Editing a Nanobody Against a DUF2141 Protein

A tyrosine on a strand, with a phenylalanine and an isoleucine for hydrophobic company, marks this site on a DUF2141 domain-containing protein from Sphingobacteriales bacterium UPWRP_1. The binder is a nanobody. Every structure and binding effect described here is computed, and none is measured.

Target sequence: MTTFFAGLLLLNLLTLPTATPETKPLTITVQQLTNTTATIYIAVYNKAEGFGQNTAIYRGAQVTPNGKNSATAVIPDLAYGTYAVALFQDVNGNGKLDTGFFGIPKEPYGFSNNFKPVFSGPTFEKCRFNYSEQNALVVISLIQ

Starting nanobody: EVQLVESGGGLVQAGGSLRLSCVASGITISNEQMAWYRQPPGNERDWVATIKDGKTYYADSVKGRFTVSRDNAKNTLYLQMNSLEPEDTATYYCWDFLKNIWGQGTLVTVSS

Backbone model:
């Protein structure tokens, strides 16, 4: 009799969705803004695929500076692990990362680790950081 | 009211095909970055395909089998899925990057 009840309970437990681990939210602070009103689009990546192309985004966020030279976004419900961040400020309001000659962004942009793509493009490996309870703040200086 | 509504999911045999639709209302999706994501049972949502700036991008697991497209006159995003495999079983979502709006999803089940 008890084996029958245990079997039913185990089957129900096997169908339950996996809960996201409870974690300290990831805080992303964007600083050195010269435009204090345009929306900042933030993309969080958990793997190399799509990084630098604004595709395969794991988590997205948007934040407005509200007249300030910095802005902060909070990404809740993120498991601890390795991530990279790319962001841009949509200064012309078209919702796109506009690129100029040779694919260089026309709009202000930034990457985790404050990677500057002087000689090579951004990669997940160059921009990655370990998100943990002790390391839940990323500060990115906007490149004009 | 702004909505993205997916349709065209269902049960299909391995090797079969389906076409998913994502109809947008309350917004115009022409020239916006749009994407398909999928959530396999018991797993996190994962990227499938993106259309932006006249180009298409695909996850390695779907390249050559899936095609993303859009019909601006119908305000609709499509995902053509060919050569379906059991591991393609998931709820499929469309996403508007600019608006950060998700559809409610359409279930695709691929039987072996």
């Amino acid at each position: 009799m008890t084996t029958f009840f245990a079997g039913l309970l185990l089957l129900n437990l096997l169908t339950l969705p996996t809960a996201t681990p409870e974690t300290k939210p990831l805080t992303i602070t964007v600083q050195q803004l010269t435009n204090t009103t345009a929306t900042i689009y933030i993309a969080v990546y958990n793997k190399a695929e799509g990084f630098g192309q604004n595709t395969a985004i794991y988590r997205g966020a948007q934040v407005t500076p509200n007249g300030k030279n910095s802005a902060t976004a909070v990404i809740p419900d993120l498991a601890y692990g390795t991530y990279a961040v790319a962001l841009f400020q949509d200064v012309n309001g078209n919702g796109k990362l506009d690129t100029g000659f040779f694919g260089i962004p026309k709009e202000p942009y930034g990457f985790s680790n404050n990677f500057k793509p002087v000689f090579s493009g951004p990669t997940f490996e160059k921009c990655r950081f370990n998100y943990s309870e002790q390391n839940a703040l990323v500060v990115i200086s906007l490149i004009q | 009211e702004v909505q993205l509504v997916e349709s065209g999911g269902g049960l299909v045999q391995a090797g079969g095909s389906l076409r998913l639709s994502c109809v947008a209302s309350g917004i115009t999706i022409s020239n916006e970055q749009m994407a398909w994501y999928r959530q396999p049972p018991g797993n996190e949502r994962d990227w499938v395909a993106t259309i932006k700036d006249g180009k298409t991008y695909y996850a390695d697991s779907v390249k050559g089998r899936f095609t993303v497209s859009r019909d601006n006159a119908k305000n609709t995003l499509y995902l053509q899925m060919n050569s379906l495999e059991p591991e393609d079983t998931a709820t499929y979502y469309c996403w508007d990057f600019l608006k950060n709006i998700w559809g409610q999803g359409t279930l695709v089940t691929v039987s072996s």

Numbering runs sequentially along each chain rather than by an antibody scheme. Edits always refer to the nanobody, and each design is compared with the template, the best design so far.

Initially, the nanobody's CDR3 loop rests against target Tyr41, Ile57 and Phe88, while CDR1 and CDR2 meet the target's loop around Asn54. Framework residues reach target Lys47, Glu49 and Tyr58.

What happens with Asn31Gln in CDR1 plus Leu98Gln and Asn100Leu in CDR3?

Prediction: Binding is much weaker, and no reliable complex emerges. Leu98 had packed against target Tyr41 and Gly95, whereas Asn31 and Asn100 only grazed the target. Polar glutamine may suit that patch poorly, but no edit is tested alone.

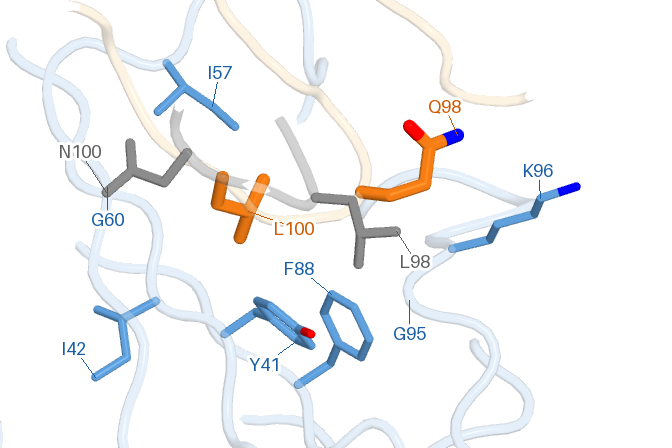
Leu98Gln and Asn100Leu near target Tyr41, Gly60 and Gly95, with old side chains gray, new ones orange and target residues blue. In every panel, a dashed line is a polar contact in that particular model; the text goes by what most predictions agree on, which may be fewer bonds.

How does Ala59Tyr in CDR2 fare with Trp95Leu and Leu98Tyr in CDR3?

Prediction: The effect is strongly negative, leaving the pose uncertain. Trp95 had covered target Ile57, and Ala59 had brushed target Glu49. Shrinking one CDR3 side chain while enlarging another may spoil the fit, though the causes cannot be separated.

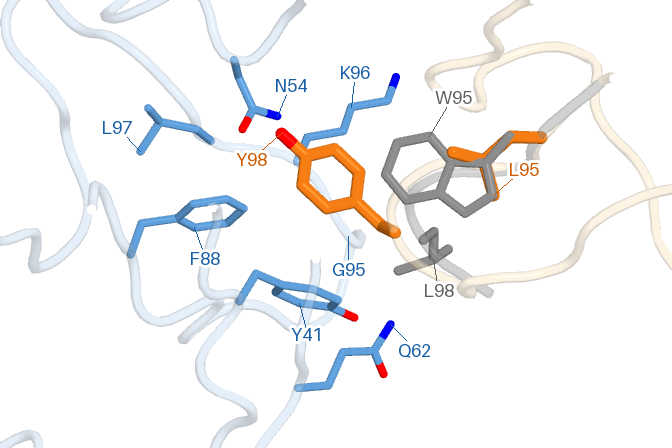
Leu98Tyr and Trp95Leu, overlaid on the earlier pose, with target Tyr41, Gln62 and Phe88.

What does Gln33Asn do in CDR1?

Prediction: This design is expected to be a weaker binder. Glutamine hydrogen-bonds to both the backbone and side chain of target Asn54. The shorter asparagine keeps only the backbone bond, perhaps for lack of reach, and touches target Leu97. Binder Asp46 also loses its salt bridge to target Lys47.

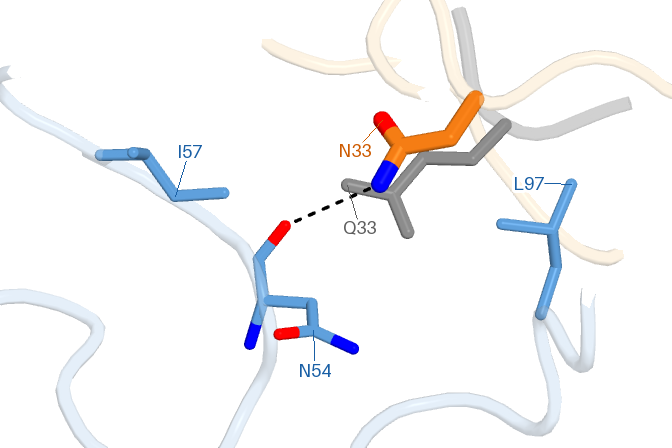
Gln33Asn with target Asn54, Ile57 and Leu97.

What if Gln33Arg, Lys52Arg and Leu98Arg put an arginine in each CDR?

Prediction: The design is far inferior by the score, with no trustworthy pose. Gln33 and Lys52 had hydrogen-bonded to target Asn54 and Gln53 respectively. Bulky cations may crowd the interface, particularly at the greasy position 98, but individual blame is uncertain.

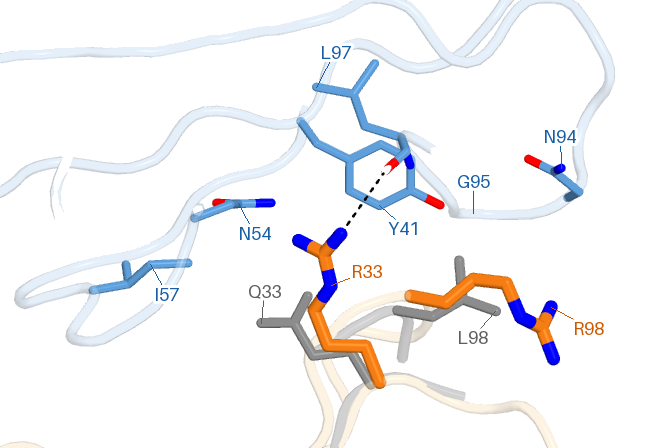
Leu98Arg and Gln33Arg with target Tyr41, Asn54 and Gly95.

Does Glu32Asn in CDR1 matter?

Prediction: The effect is negative. Neither side chain makes lasting contact with the target, and binder Glu44 even gains a salt bridge to target Arg59. The contacts do not explain this result.

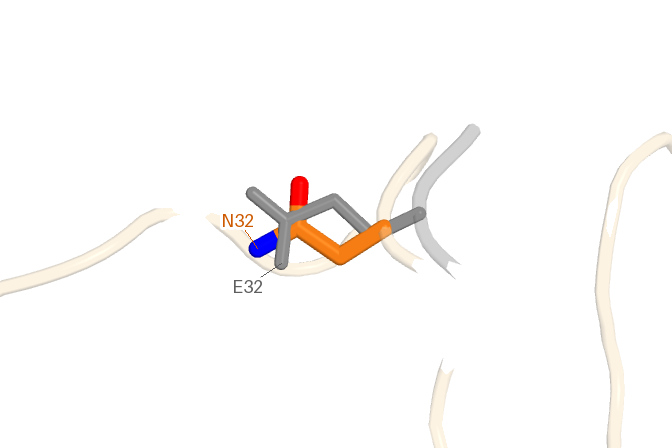
Glu32Asn, with no target residue close enough to draw.

What follows from Tyr57Glu in CDR2?

Prediction: Binding is much weaker, and the nanobody has no dependable placement. The tyrosine ring had lain against target Gln53 and Thr55. Glutamate probably cannot replace that flat surface, and it brings a charge that is costly to bury.

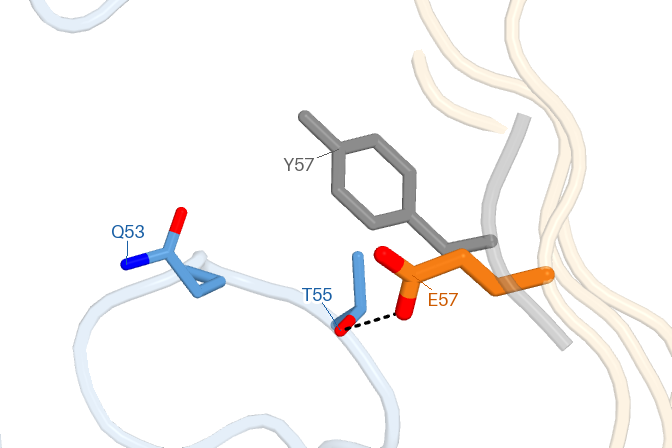
Tyr57Glu with target Gln53 and Thr55.

How does Phe97Trp in CDR3 compare?

Prediction: Binding is stronger, and this design becomes the template. Both rings pack against target Tyr41, Asn54 and Ile57, but tryptophan reaches target Ala43 while giving up Phe88. The larger ring plausibly fills the space beside the small alanine more completely.

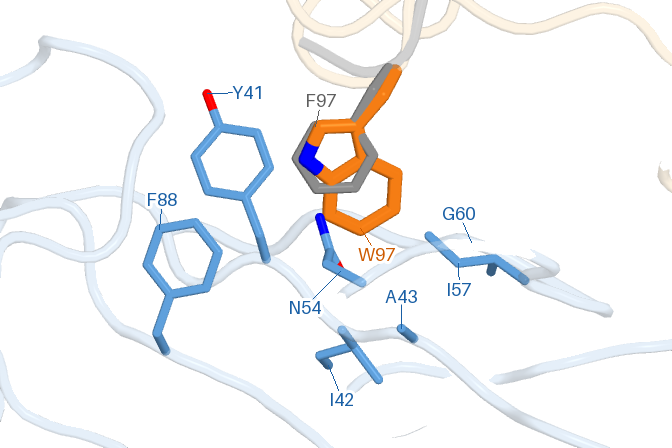
Phe97Trp with target Tyr41, Ala43, Asn54, Ile57 and Phe88.

What about Leu98Ile in CDR3?

Prediction: The effect is positive, so Ile98 joins Trp97 in the template. Packing against target Tyr41 and Gly95 persists, although a backbone hydrogen bond to target Gln62 disappears. Isoleucine branches closer to the backbone and may fit or steady the loop better, but no new contact accounts for the gain.

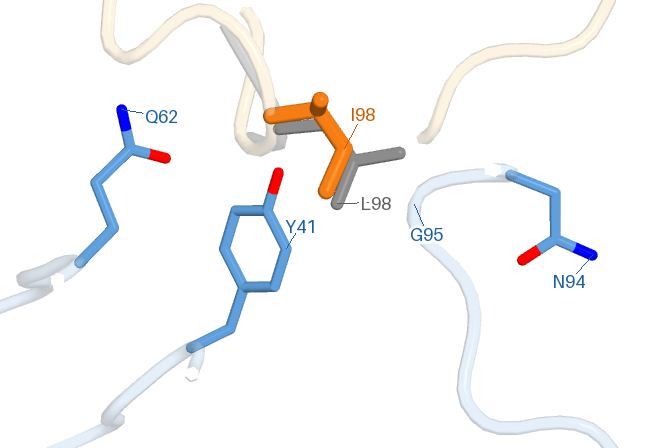
Leu98Ile with target Tyr41, Gln62 and Gly95.

What does Asn31Asp do in CDR1?

Prediction: Binding is essentially unchanged, and the template stays. In the current template, the backbone of Asn31 hydrogen-bonds to target Lys96. Aspartate only skims that lysine, forming no salt bridge despite its opposite charge. The bridge from binder Glu44 to target Arg59 also drops out.

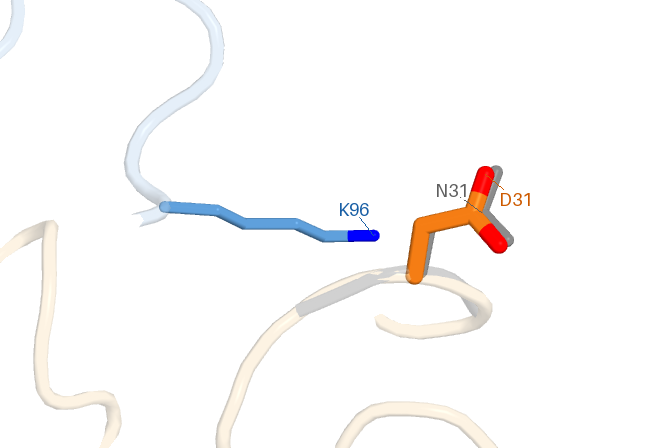
Asn31Asp with target Lys96.

How do Thr50Asn, Asp53Gln and Tyr57Phe act together in CDR2?

Prediction: A much weaker binder is expected. Positions 50 and 57 still touch target Thr55, and Asn50 adds a hydrogen bond to the backbone of target Ala56. However, neutral Gln53 merely leans on target Lys96, where aspartate made a salt bridge, and binder Asn31 and Gln33 each lose a hydrogen bond. The missing charge pair is a plausible but unisolated cause.

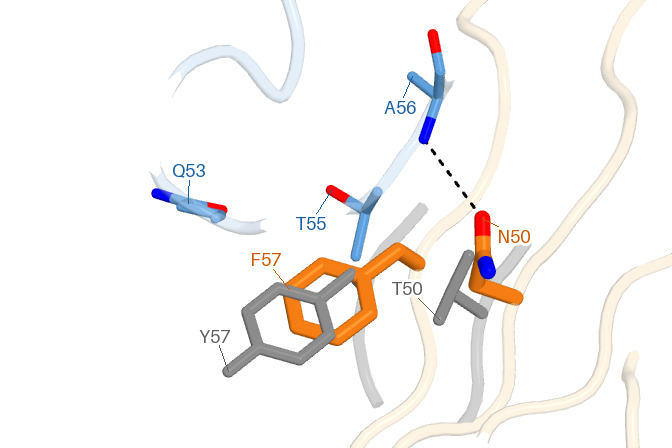
Tyr57Phe and Thr50Asn with target Gln53, Thr55 and Ala56.

What is the effect of Trp97Lys in CDR3?

Prediction: It is strongly negative, and no convincing pose remains. Tryptophan had nestled among target Tyr41, Ala43, Asn54 and Ile57. A thin, charged lysine probably leaves this largely hydrophobic spot underfilled, with no acidic partner among those residues.

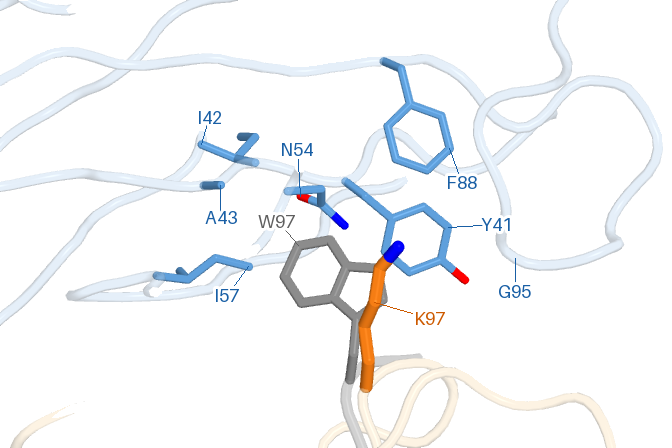
Trp97Lys, overlaid on the earlier pose, with target Tyr41, Ala43, Ile57 and Phe88.

What does Lys52Arg in CDR2 do by itself?

Prediction: The design is level with the template and is not adopted. Either cation hydrogen-bonds to the backbone of target Gln53, so the two seem interchangeable. Binder Asn31 loses its bond to target Lys96 at no evident cost.

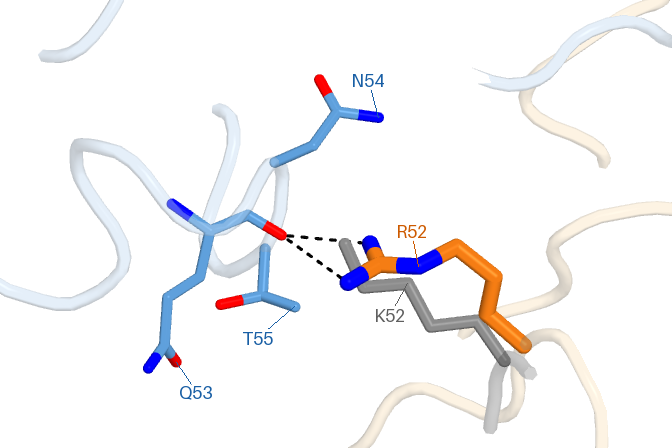
Lys52Arg with target Gln53, Asn54 and Thr55.

How does Asn31Leu in CDR1 fare?

Prediction: Binding is much weaker. Position 31 loses steady contact with target Lys96, and binder Glu44 stops packing on target Tyr58. The bond to Lys96 was dispensable in other designs, so its loss is an insufficient explanation. Leucine may instead disturb a loop position suited to small polar residues.

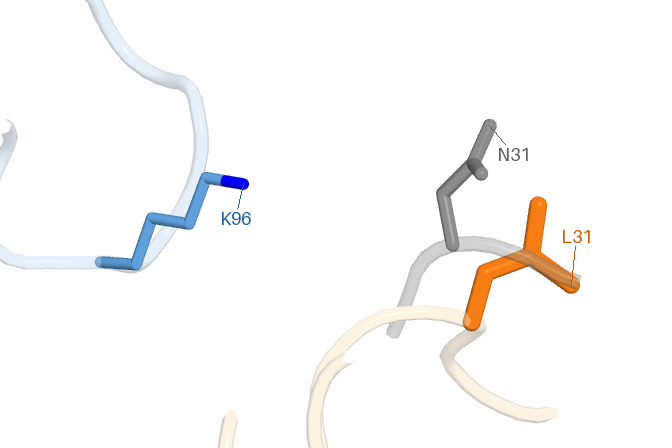
Asn31Leu with target Lys96.

What does Gln33Asn do alongside Trp97 and Ile98?

Prediction: The effect is neutral, and the template stands. Again only the backbone bond to target Asn54 survives. Binder Trp97 now touches target Phe88 and binder Lys52 touches target Thr55, while binder Asp60 loses its bond to target Glu49. The new packing may offset the penalty this edit carried earlier.

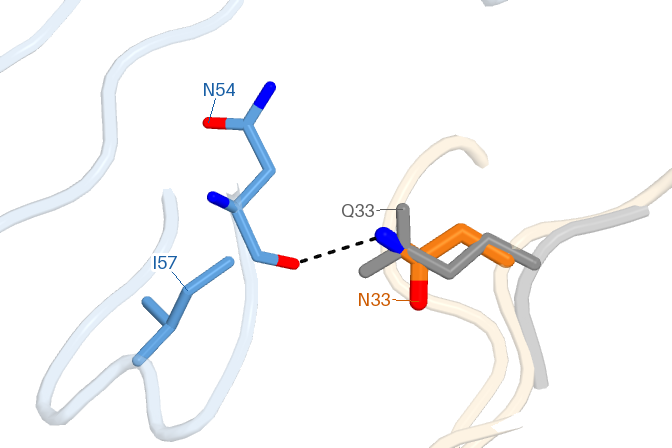
Gln33Asn with target Asn54 and Ile57.

What if CDR1 takes Glu32Asn, Gln33Asn and Met34Ile together?

Prediction: This design is superior by the score, and all three edits enter the template. Position 33 switches its hydrogen bonding from target Asn54 to the backbone of target Gly95. Asn32 grazes target Lys96, and Ile34 makes no steady contact. In CDR3, Trp97 leaves target Asn54, both Trp97 and Ile98 gain target Phe88, and Trp95 gains target Arg59. The loops may have settled differently together. Neither asparagine helped alone, and Met34Ile is untested by itself, so the credit belongs to the combination.

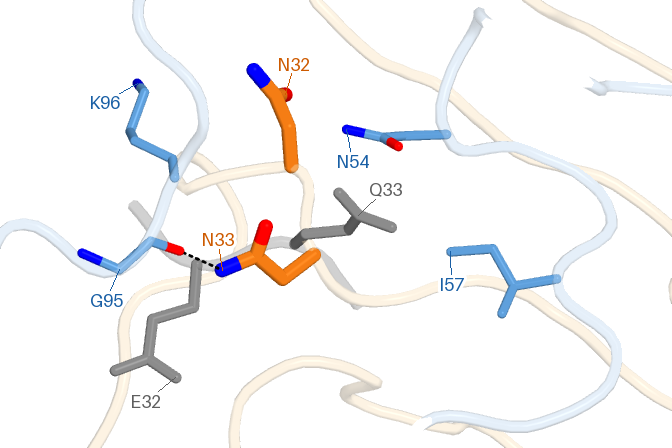
Gln33Asn and Glu32Asn with target Asn54, Gly95 and Lys96.

How does Lys52Tyr in CDR2 compare?

Prediction: Binding is about the same, so lysine stays. Tyrosine trades the bond to the backbone of target Gln53 for packing and a hydrogen bond with target Asn54. At target Thr55, binder Thr50 gains a hydrogen bond while binder Trp47 loses contact. Position 52 apparently needs no positive charge.

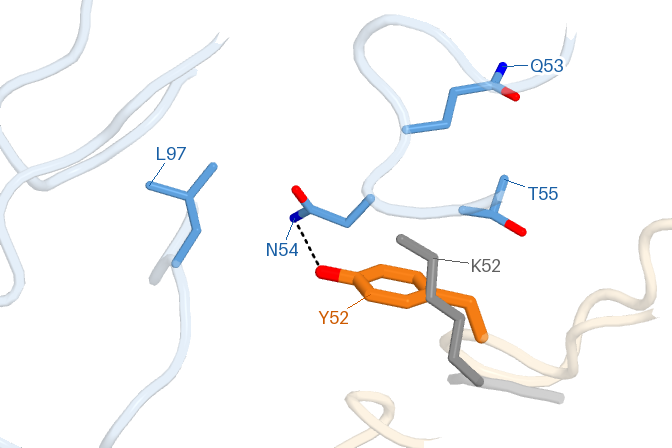
Lys52Tyr with target Gln53, Asn54 and Thr55.

What follows from Asn33Arg in CDR1?

Prediction: The design is expected to be a weaker binder and is set aside. The hydrogen bond to the backbone of target Gly95 vanishes, and arginine only brushes target Asn94 and Gly95. It is probably too long for a place that accommodates amides.

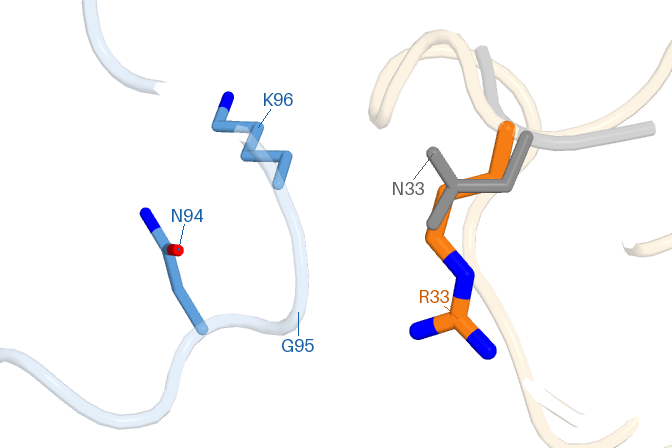
Asn33Arg with target Asn94, Gly95 and Lys96.

The best design overall carries Glu32Asn, Gln33Asn, Met34Ile, Phe97Trp and Leu98Ile. Its modelled interface is confident, and its predicted binding is much stronger than that of the starting nanobody.

Final nanobody: EVQLVESGGGLVQAGGSLRLSCVASGITISNNNIAWYRQPPGNERDWVATIKDGKTYYADSVKGRFTVSRDNAKNTLYLQMNSLEPEDTATYYCWDWIKNIWGQGTLVTVSS

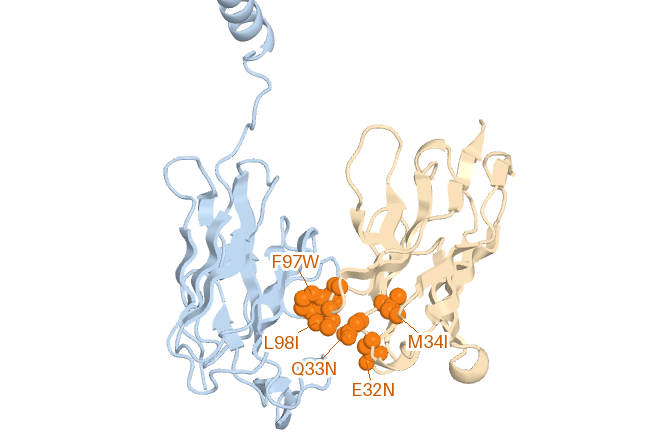
The final complex, with the target pale blue, the binder pale orange and side chains that differ from the start as orange spheres.

The predictions favor a hydrophobic CDR3 over target Tyr41, Ala43, Ile57 and Phe88, with a large aromatic at binder position 97, isoleucine at 98 and Trp95 retained. Around it, they favor a ring at position 57 against target Gln53 and Thr55, a small polar residue at 31, and an amide at 33 that can bond to the target's backbone, best as asparagine together with Asn32 and Ile34. Position 52 accepts lysine, arginine or tyrosine.

The framework contacts were never edited, so their importance is untested. Binder Tyr37 bonds to the backbone of target Ile57, Trp47 covers target Glu49, Thr55 and Ala56, and Glu44 and Asp46 pair with target Arg59 and Lys47 respectively.

The predictions argue against lysine at binder position 97, glutamate at 57, leucine at 31 and arginine at 33. Less certainly, since those edits came in groups, they also discourage polar residues at 98 and removing the charge of Asp53.